Mutating an antibody against thioredoxin

The target is bacterial thioredoxin: MAKEITTANFETEVLKSEKPVLIDFWATWCGPCMRQGPVVEELAEEGYAVGKVDVDQNMALAQQFRVVSIPTLILFKDGAEVKRFVGLTSKEELKSALEG

The starting antibody Fv, numbered sequentially along each chain: VH: QVQLVESGGGVVRPGRSLRLSCAASGFTFSKYIMNWVRQAPGKGLEWVAYIGRGGKDKYYRDSVKGRFTISRDDSKNTLYLQMNSLRTEDTAVYYCARDEVEETPRPLTPIGMDVWGLGTTVTVSS VL: DIVMTQSPLSLSVTPGEPASISCRSSQSLLDMLGINYLDWYLQKPGHSPQLLIYLASNRYSGVPDRFSGSGSGTEYTLKISRVEAEDVGVYYCMQDHYVPLTFGQGTKLEIK

This is the structural model for those sequences.
Amino acid sequence: MAKEITTANFETEVLKSEKPVLIDFWATWCGPCMRQGPVVEELAEEGYAVGKVDVDQNMALAQQFRVVSIPTLILFKDGAEVKRFVGLTSKEELKSALEG
Amino acid sequence: QVQLVESGGGVVRPGRSLRLSCAASGFTFSKYIMNWVRQAPGKGLEWVAYIGRGGKDKYYRDSVKGRFTISRDDSKNTLYLQMNSLRTEDTAVYYCARDEVEETPRPLTPIGMDVWGLGTTVTVSS
Amino acid sequence: DIVMTQSPLSLSVTPGEPASISCRSSQSLLDMLGINYLDWYLQKPGHSPQLLIYLASNRYSGVPDRFSGSGSGTEYTLKISRVEAEDVGVYYCMQDHYVPLTFGQGTKLEIK
Repeated sequence: MAKEITTANFETEVLKSEKPVLIDFWATWCGPCMRQGPVVEELAEEGYAVGKVDVDQNMALAQQFRVVSIPTLILFKDGAEVKRFVGLTSKEELKSALEG
Repeated sequence: QVQLVESGGGVVRPGRSLRLSCAASGFTFSKYIMNWVRQAPGKGLEWVAYIGRGGKDKYYRDSVKGRFTISRDDSKNTLYLQMNSLRTEDTAVYYCARDEVEETPRPLTPIGMDVWGLGTTVTVSS
Repeated sequence: DIVMTQSPLSLSVTPGEPASISCRSSQSLLDMLGINYLDWYLQKPGHSPQLLIYLASNRYSGVPDRFSGSGSGTEYTLKISRVEAEDVGVYYCMQDHYVPLTFGQGTKLEIK
């Protein structure tokens, strides 16, 4: 299952992760996010490090990374943002980024 | 041919339960997000519920939360709607619908409900 | 919930004449990427709905080019350049920018 990421656990679960971590910034009211969520859960079931940030409950994180549109997915490696996907993104593209 | 066929509708009294099924054929069912949409007699369309690929992400309209459960069995190519504590307001034709996303320009474009079933009628009356 | 308001609620059209149906949303359906999350469906008498237009202006596969969609933000229009007998039915706009997904109340098109 994709991890719930909050301001409280972001540093330990994302920035200090030894594996690349993909973070889906979403909201409960967001229609396109509803289509993105199942893709993220499939990646989690396949063993990739993935998490979700509810932007309404974690506005500081969304502001810190300048997330202005949802869904937005950000790939973190070694404590840094290395790639960003704005809008609904395919499993294949996300998987390729996680692996590469 | 791509096809969705609902079943399980019927006439029941308020407070009872029904389980609807939607049998899919002609496409890879497990790759698709699925919806239930209903239509009361003489009325318009009303979205009911949504289930993601893999069957874990579920969304409901507020009026059915806690009473209805959407589920899927990908090994049987079947979508389900378990309807408990039925009310007269739930009387409708229930459609299942496939949700399609166009995958080739980025960002992906949601196409919407591109394949609909034939509908099954649920009547809740005393 | 997002309210979708269609106008007119019914219209009667002579075959070969144009028709126009409008849909207004209670909030903007346009996102920051320029995408308008508005679809149009047709329900022919005795049939289940069928997708006509997605994302305001894209014709779904197999839909005749006499159907076109336009609009942005809170106002959208479906046009039929020359109405044919097979076009009768009820037209619905639907938004999927917000959860729950919501439909307009429908516009019944009849042949005069």

All structures and outcomes here are computed predictions, untested by experiment.

1. How do heavy Arg53 to Pro, heavy Val101 to Tyr and light Leu33 to Phe alter recognition of the target? Predicted recognition worsens greatly, leaving the start as the running best. Originally, these positions form a salt bridge with target Glu42, graze target Arg35 and rest against target Val86, respectively. The variant cannot be placed reliably, though proline could not keep that bridge.

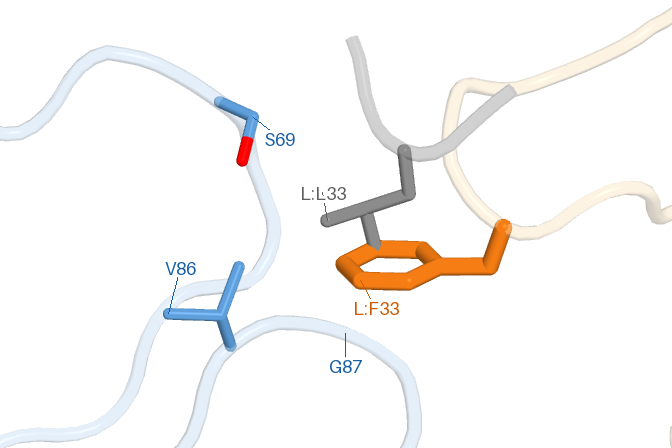
Light Leu33 to Phe near target Ser69, Val86 and Gly87, with the old side chain gray, the new orange and the target blue. The close-ups each come from a single predicted structure, whose polar contacts are dashed; the text goes by what most predictions agree on, which may be fewer bonds.

2. What is the verdict on heavy Asp99 to Tyr and light His97 to Trp: tighter, looser or the same? Looser, by prediction. Light Trp97 keeps the backbone hydrogen bond to target Gly31 and adds contact with target Pro32. Heavy Tyr99 merely leans on target Arg35, where aspartate forms a salt bridge, so lost charge pairing is a plausible cause.

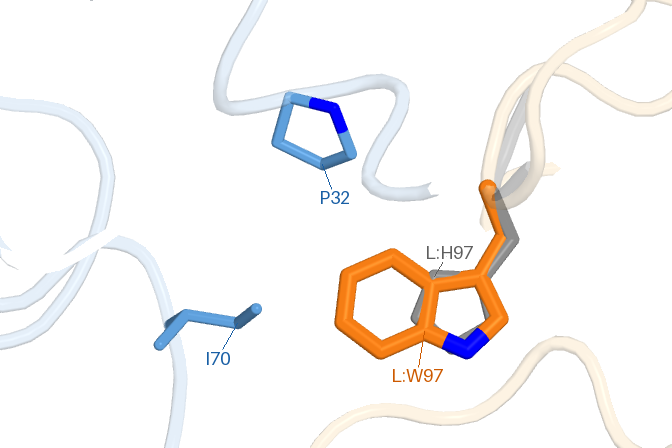
Light His97 to Trp beside target Pro32 and Ile70.

3. Could heavy Tyr50 to Val, light Asp96 to Ser and light His97 to Val weaken the interaction? Unlikely; it is predicted to stay similar, and the running best stands. Heavy Val50 still touches target Met34 but loses a hydrogen bond, light Ser96 loses the bridge to target Arg35, and light Val97 retains its backbone bond. New packing by heavy Arg53 and Tyr59 may compensate.

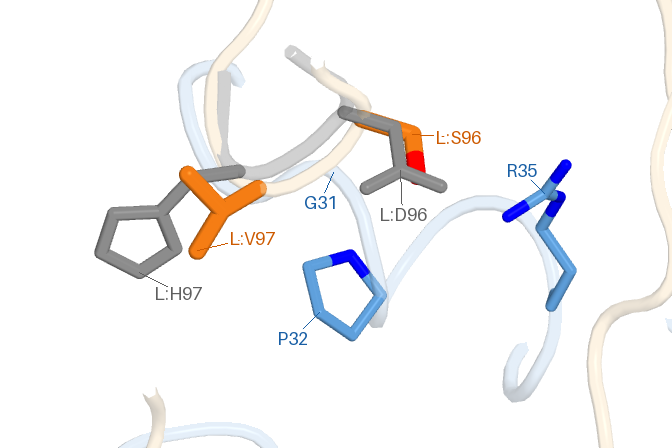
Light His97 to Val and Asp96 to Ser near target Gly31, Pro32 and Arg35.

4. Tighter or looser after heavy Asp57 to Tyr, heavy Pro110 to Phe and light Val99 to Thr? Much looser, the model predicts. The original residues lie against target Gly37 and Pro38, Arg35 and Leu88, and Trp29 and Met34, respectively. Two added rings might crowd the interface, but no dependable structure confirms this.

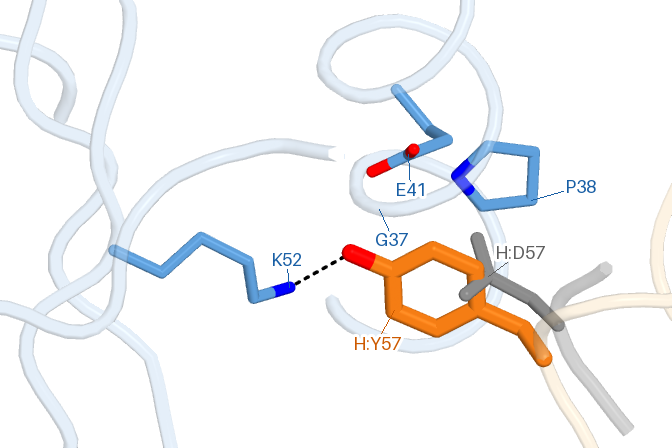
Heavy Asp57 to Tyr near target Gly37, Pro38, Glu41 and Lys52.

5. Weaker or stronger with heavy Asp57 to Glu, light Met32 to Tyr and light Tyr37 to Val? Far weaker, as computed. Beforehand, light Met32 touches target Ser69 and light Tyr37 covers target Pro32. Aromatic rings pack well against proline, so valine may be too small, although the variant's placement is too uncertain to tell.

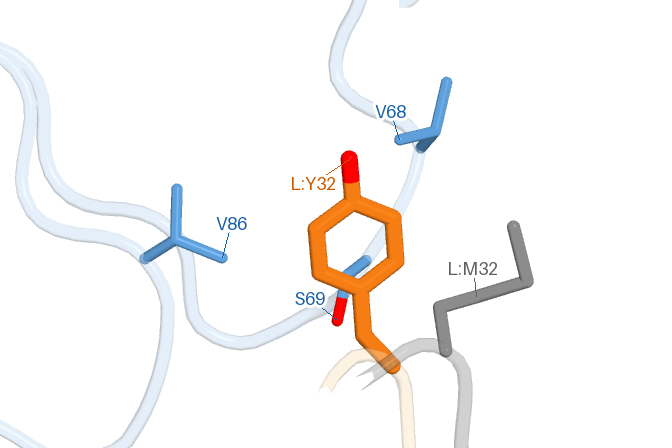
Light Met32 to Tyr, overlaid on the earlier pose, near target Val68, Ser69 and Val86.

6. Keep, cut or indifferent: heavy Gly52 to Lys, Asp57 to Trp and Leu108 to Phe? Cut; predicted binding falls sharply. Heavy Gly52 and Asp57 sit by target Pro38, while heavy Leu108 lies along target Leu88 to Ser90. Every mutation adds bulk, suggesting crowding, but no trustworthy binding geometry emerges.

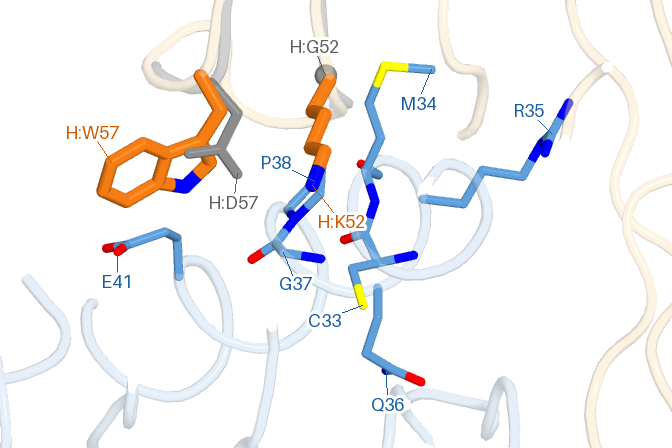
Heavy Asp57 to Trp and Gly52 to Lys, overlaid on the earlier pose, near target Met34, Pro38 and Glu41.

7. How do heavy Asp57 to Ser, Arg106 to Ser and Leu108 to Gln alter recognition? It is essentially unchanged in the model, and none is retained. Heavy Ser106 replaces a salt bridge to target Glu93 with hydrogen bonds to target Glu93 and Ser90. Heavy Ser57 removes a negative charge near target Glu41, and heavy Gln108 keeps the backbone bond to target Leu88 while leaving target Thr89. Gains and losses may cancel.

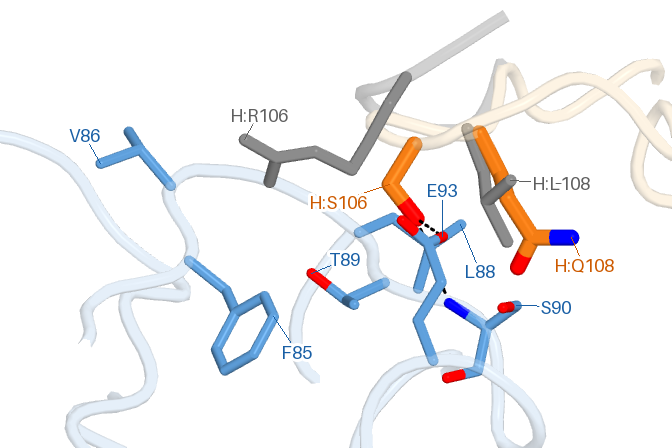
Heavy Arg106 to Ser and Leu108 to Gln near target Leu88, Thr89, Ser90 and Glu93.

8. What is the verdict on heavy Tyr32 to His, heavy Gly54 to Lys and light Met32 to Ser? Predicted binding is tighter, making this the running best. Heavy Lys54 forms a salt bridge with target Glu45, where glycine has no lasting contact. That seems the likeliest contributor, since heavy position 32 stays off the target and light Ser32 only brushes target Ser69 and Val86, but it is not tested alone.

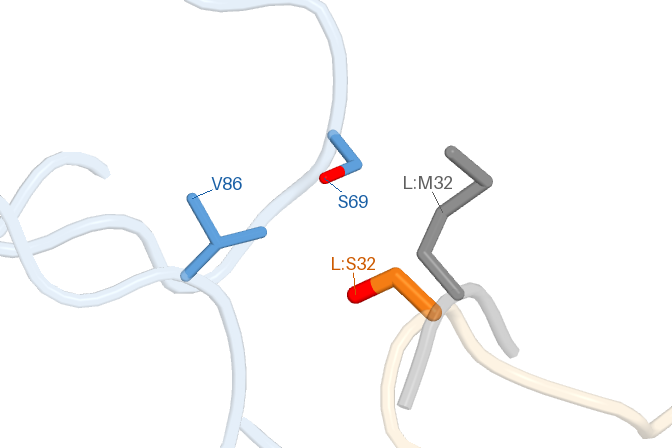
Light Met32 to Ser near target Ser69 and Val86.

9. Could heavy Arg53 to His and Asp57 to Lys weaken the interaction? Unlikely; they are predicted to strengthen it, and both join the running best. Heavy His53 holds target Glu42 by a hydrogen bond instead of a salt bridge. Heavy Lys57 gains packing against target Pro38 but sits near the similarly charged target Lys52. These contacts do not readily explain the gain.

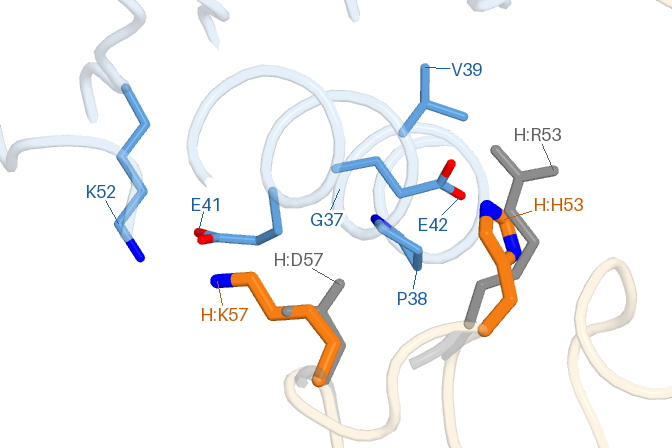
Heavy Arg53 to His and Asp57 to Lys near target Pro38, Glu42 and Lys52.

10. Tighter or looser after heavy Lys54 to Arg and Leu108 to Glu? Looser, by prediction. Heavy Arg54 preserves the bridge to target Glu45. Heavy Glu108 keeps its backbone bond but loses contact with target Thr89. Glutamine does likewise in variant 7, so the added negative charge may be the problem.

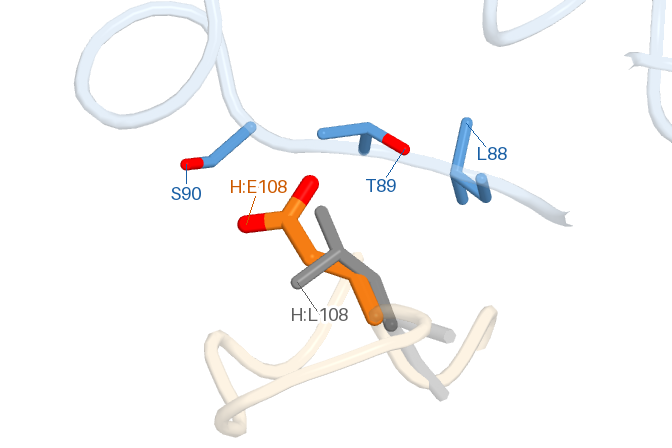
Heavy Leu108 to Glu beside target Leu88, Thr89 and Ser90.

11. Weaker or stronger with heavy His53 to Lys and Pro107 to Thr? Neither, as modelled, so the running best stands. Heavy Lys53 turns the hydrogen bond with target Glu42 into a salt bridge, and heavy Thr107 trades contact with target Gly87 for a hydrogen bond to the backbone of target Leu88. Such polar bonds may only repay the cost of displacing water.

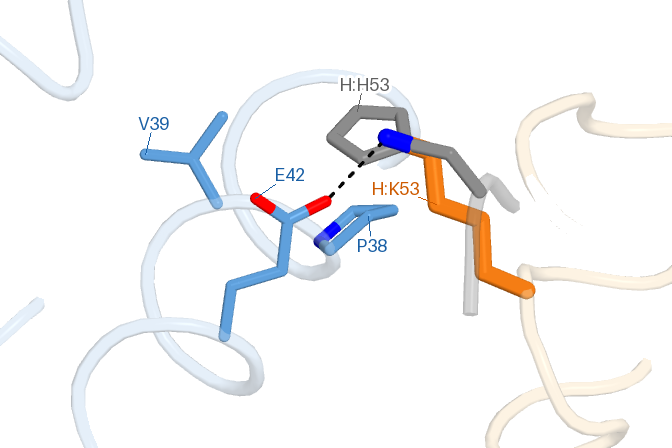
Heavy His53 to Lys near target Pro38, Val39 and Glu42.

12. Keep, cut or indifferent: heavy Tyr50 to Glu and His53 to Val? Cut; expected binding is much worse. Heavy Glu50 loses the hydrogen bond to the backbone of target Met34, and heavy Val53 scarcely reaches target Pro38 and Glu42. Variant 3 tolerates losing that bond, which points instead to the missing partner for target Glu42 or to placing a charge against methionine.

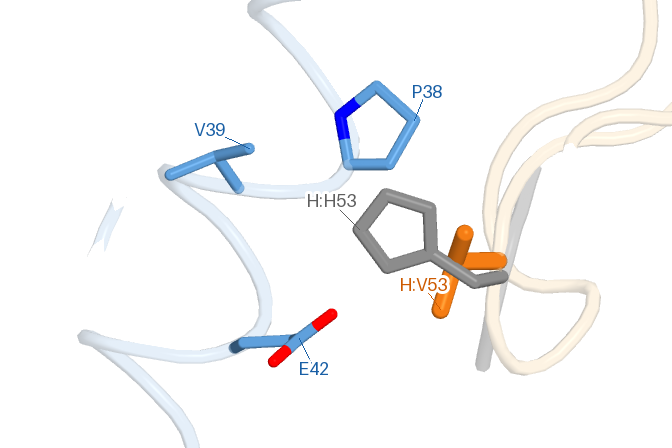
Heavy His53 to Val near target Pro38, Val39 and Glu42.

13. How do heavy His53 to Arg and Lys56 to Arg alter recognition? Predicted recognition hardly changes, and neither is kept. Heavy Arg53 bridges to target Glu42 but approaches the positive target Lys91. Heavy Arg56 gains a bridge to target Glu45 as heavy Lys54 loses its own, so that acid apparently just changes partners.

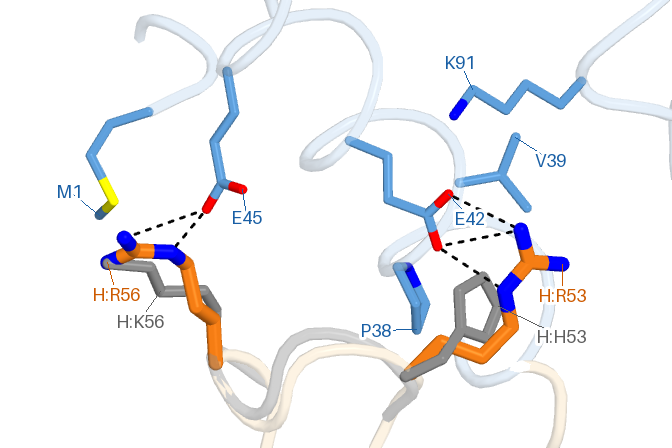
Heavy His53 to Arg and Lys56 to Arg near target Glu42, Glu45 and Lys91.

14. What is the verdict on heavy His53 to Arg, heavy Arg106 to Lys and light Asp96 to Phe? Far looser, the model predicts. Heavy Arg53 bridges to target Glu42, but heavy Lys106 loses the bridge to target Glu93, and light Phe96 offers target Arg35 only packing. Earlier variants tolerate losing each bridge; losing both, without serine's replacement hydrogen bonds at heavy position 106, may be too much.

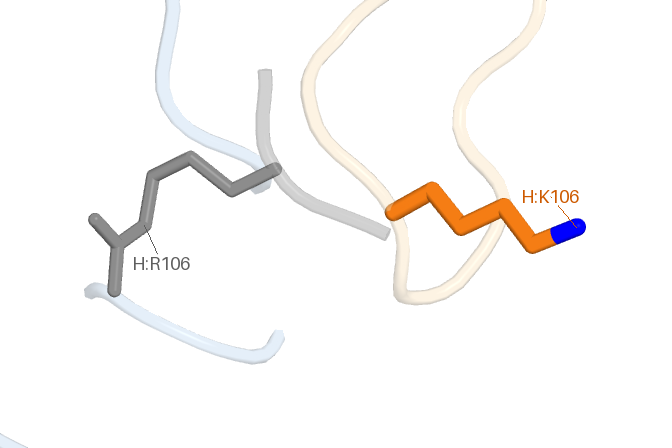
Heavy Arg106 to Lys, with no target residue near enough to draw.

15. Could heavy Lys57 to Phe and Leu108 to Phe weaken the interaction? Yes, a large loss is predicted. Heavy Phe57 spreads from target Pro38 onto Gly37 and Glu41. Heavy Phe108 leaves the target's Leu88 loop for Val39, giving up the backbone hydrogen bond, which suggests the ring fits poorly in leucine's place.

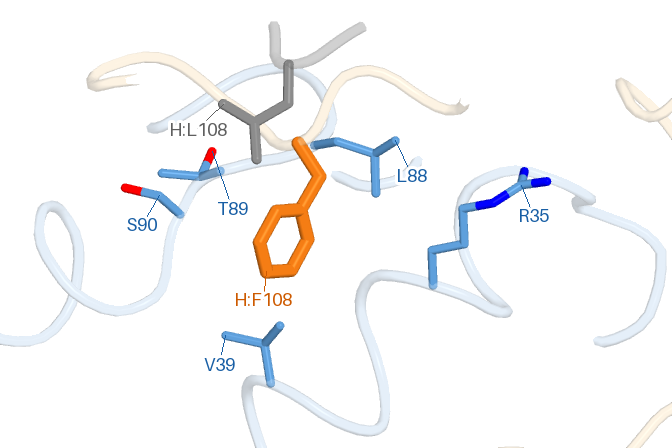
Heavy Leu108 to Phe near target Arg35, Val39 and Leu88.

16. Tighter or looser after heavy Asp99 to Glu and light Tyr37 to Gln? Much looser, as computed, with no reliable structure to inspect. Glutamate keeps the charge that pairs with target Arg35 but is longer, while glutamine removes the ring against target Pro32. Either change could spoil the fit.

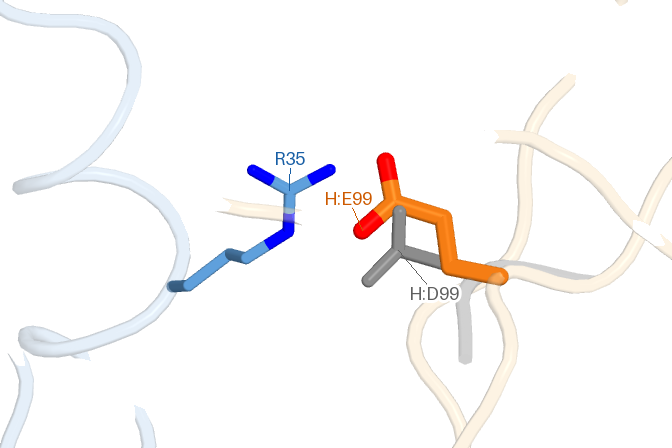
Heavy Asp99 to Glu, overlaid on the earlier pose, beside target Arg35.

17. Weaker or stronger with heavy Ile33 to Asp, heavy His53 to Arg and light Ser32 to Met? Stronger, by prediction, and all three enter the running best. Heavy position 33 shifts its contact from target Arg35 to Pro38, and heavy Arg53 restores the bridge to target Glu42. Light Met32 exchanges a hydrogen bond to target Ser69 for packing against target Val68 and Ser69. Charge pairing and broader packing may both help, but their shares cannot be separated.

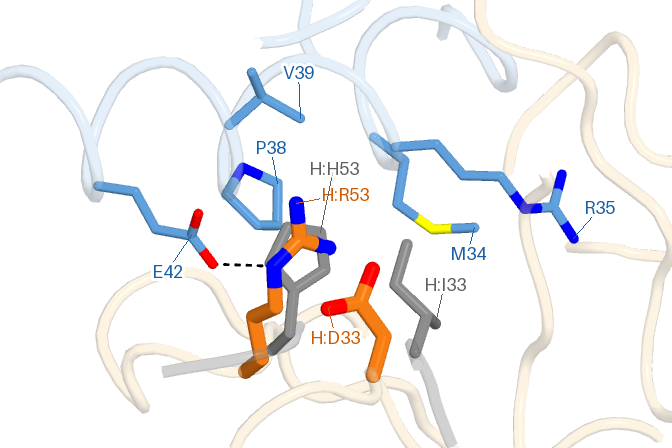
Heavy His53 to Arg and Ile33 to Asp near target Arg35, Pro38 and Glu42.

18. Keep, cut or indifferent: heavy Leu108 to Lys and Pro110 to Gln? Cut; predicted binding worsens. Heavy Lys108 keeps the backbone bond and loop contacts, while heavy Gln110 still touches target Arg35 but loses target Leu88. Polar side chains probably suit this partly hydrophobic patch less well.

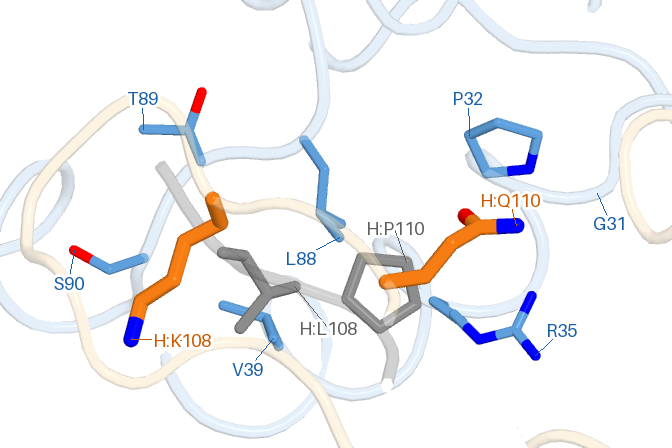
Heavy Leu108 to Lys and Pro110 to Gln near target Arg35, Leu88 and Thr89.

The best design overall is variant 17: VH: QVQLVESGGGVVRPGRSLRLSCAASGFTFSKHDMNWVRQAPGKGLEWVAYIGRKGKKKYYRDSVKGRFTISRDDSKNTLYLQMNSLRTEDTAVYYCARDEVEETPRPLTPIGMDVWGLGTTVTVSS VL: DIVMTQSPLSLSVTPGEPASISCRSSQSLLDMLGINYLDWYLQKPGHSPQLLIYLASNRYSGVPDRFSGSGSGTEYTLKISRVEAEDVGVYYCMQDHYVPLTFGQGTKLEIK

It differs from the start by heavy His32, Asp33, Lys54 and Lys57, and is predicted to bind far better, with a confidently modelled interface.

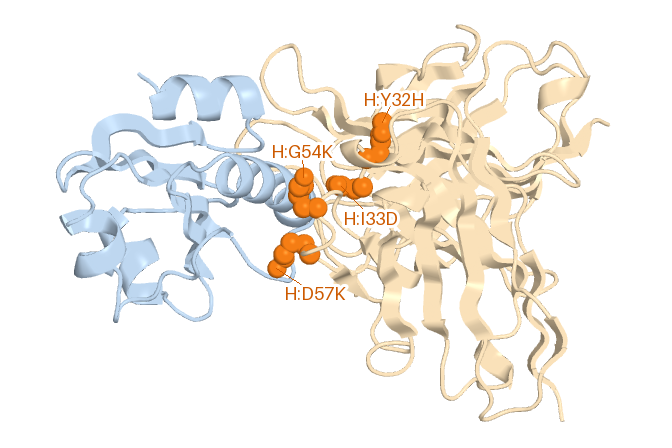
The final complex, with the target pale blue, the binder pale orange and side chains that differ from the start as orange spheres.

The predictions favor matching this target's charges. Heavy Asp99 and light Asp96 pair with target Arg35, while heavy Arg53, Lys54 and Arg106 meet target Glu42, Glu45 and Glu93. Hydrogen bonding can apparently substitute, as with heavy His53 or Ser106.

They also favor hydrophobic packing: heavy Tyr50 and Tyr59 and light Tyr98, Val99 and Leu101 around target Trp29 and Met34, light Tyr37 on target Pro32, and heavy Leu108 and Pro110 on target Leu88. Backbone hydrogen bonds from heavy position 108 and light positions 97 and 99 complete the interface.

Since every variant combines mutations, the warnings are tentative: avoid aromatic or charged residues at heavy 108, proline or valine at heavy 53, aromatics at heavy 57, and replacements for heavy Asp99, heavy Pro110 or light Tyr37.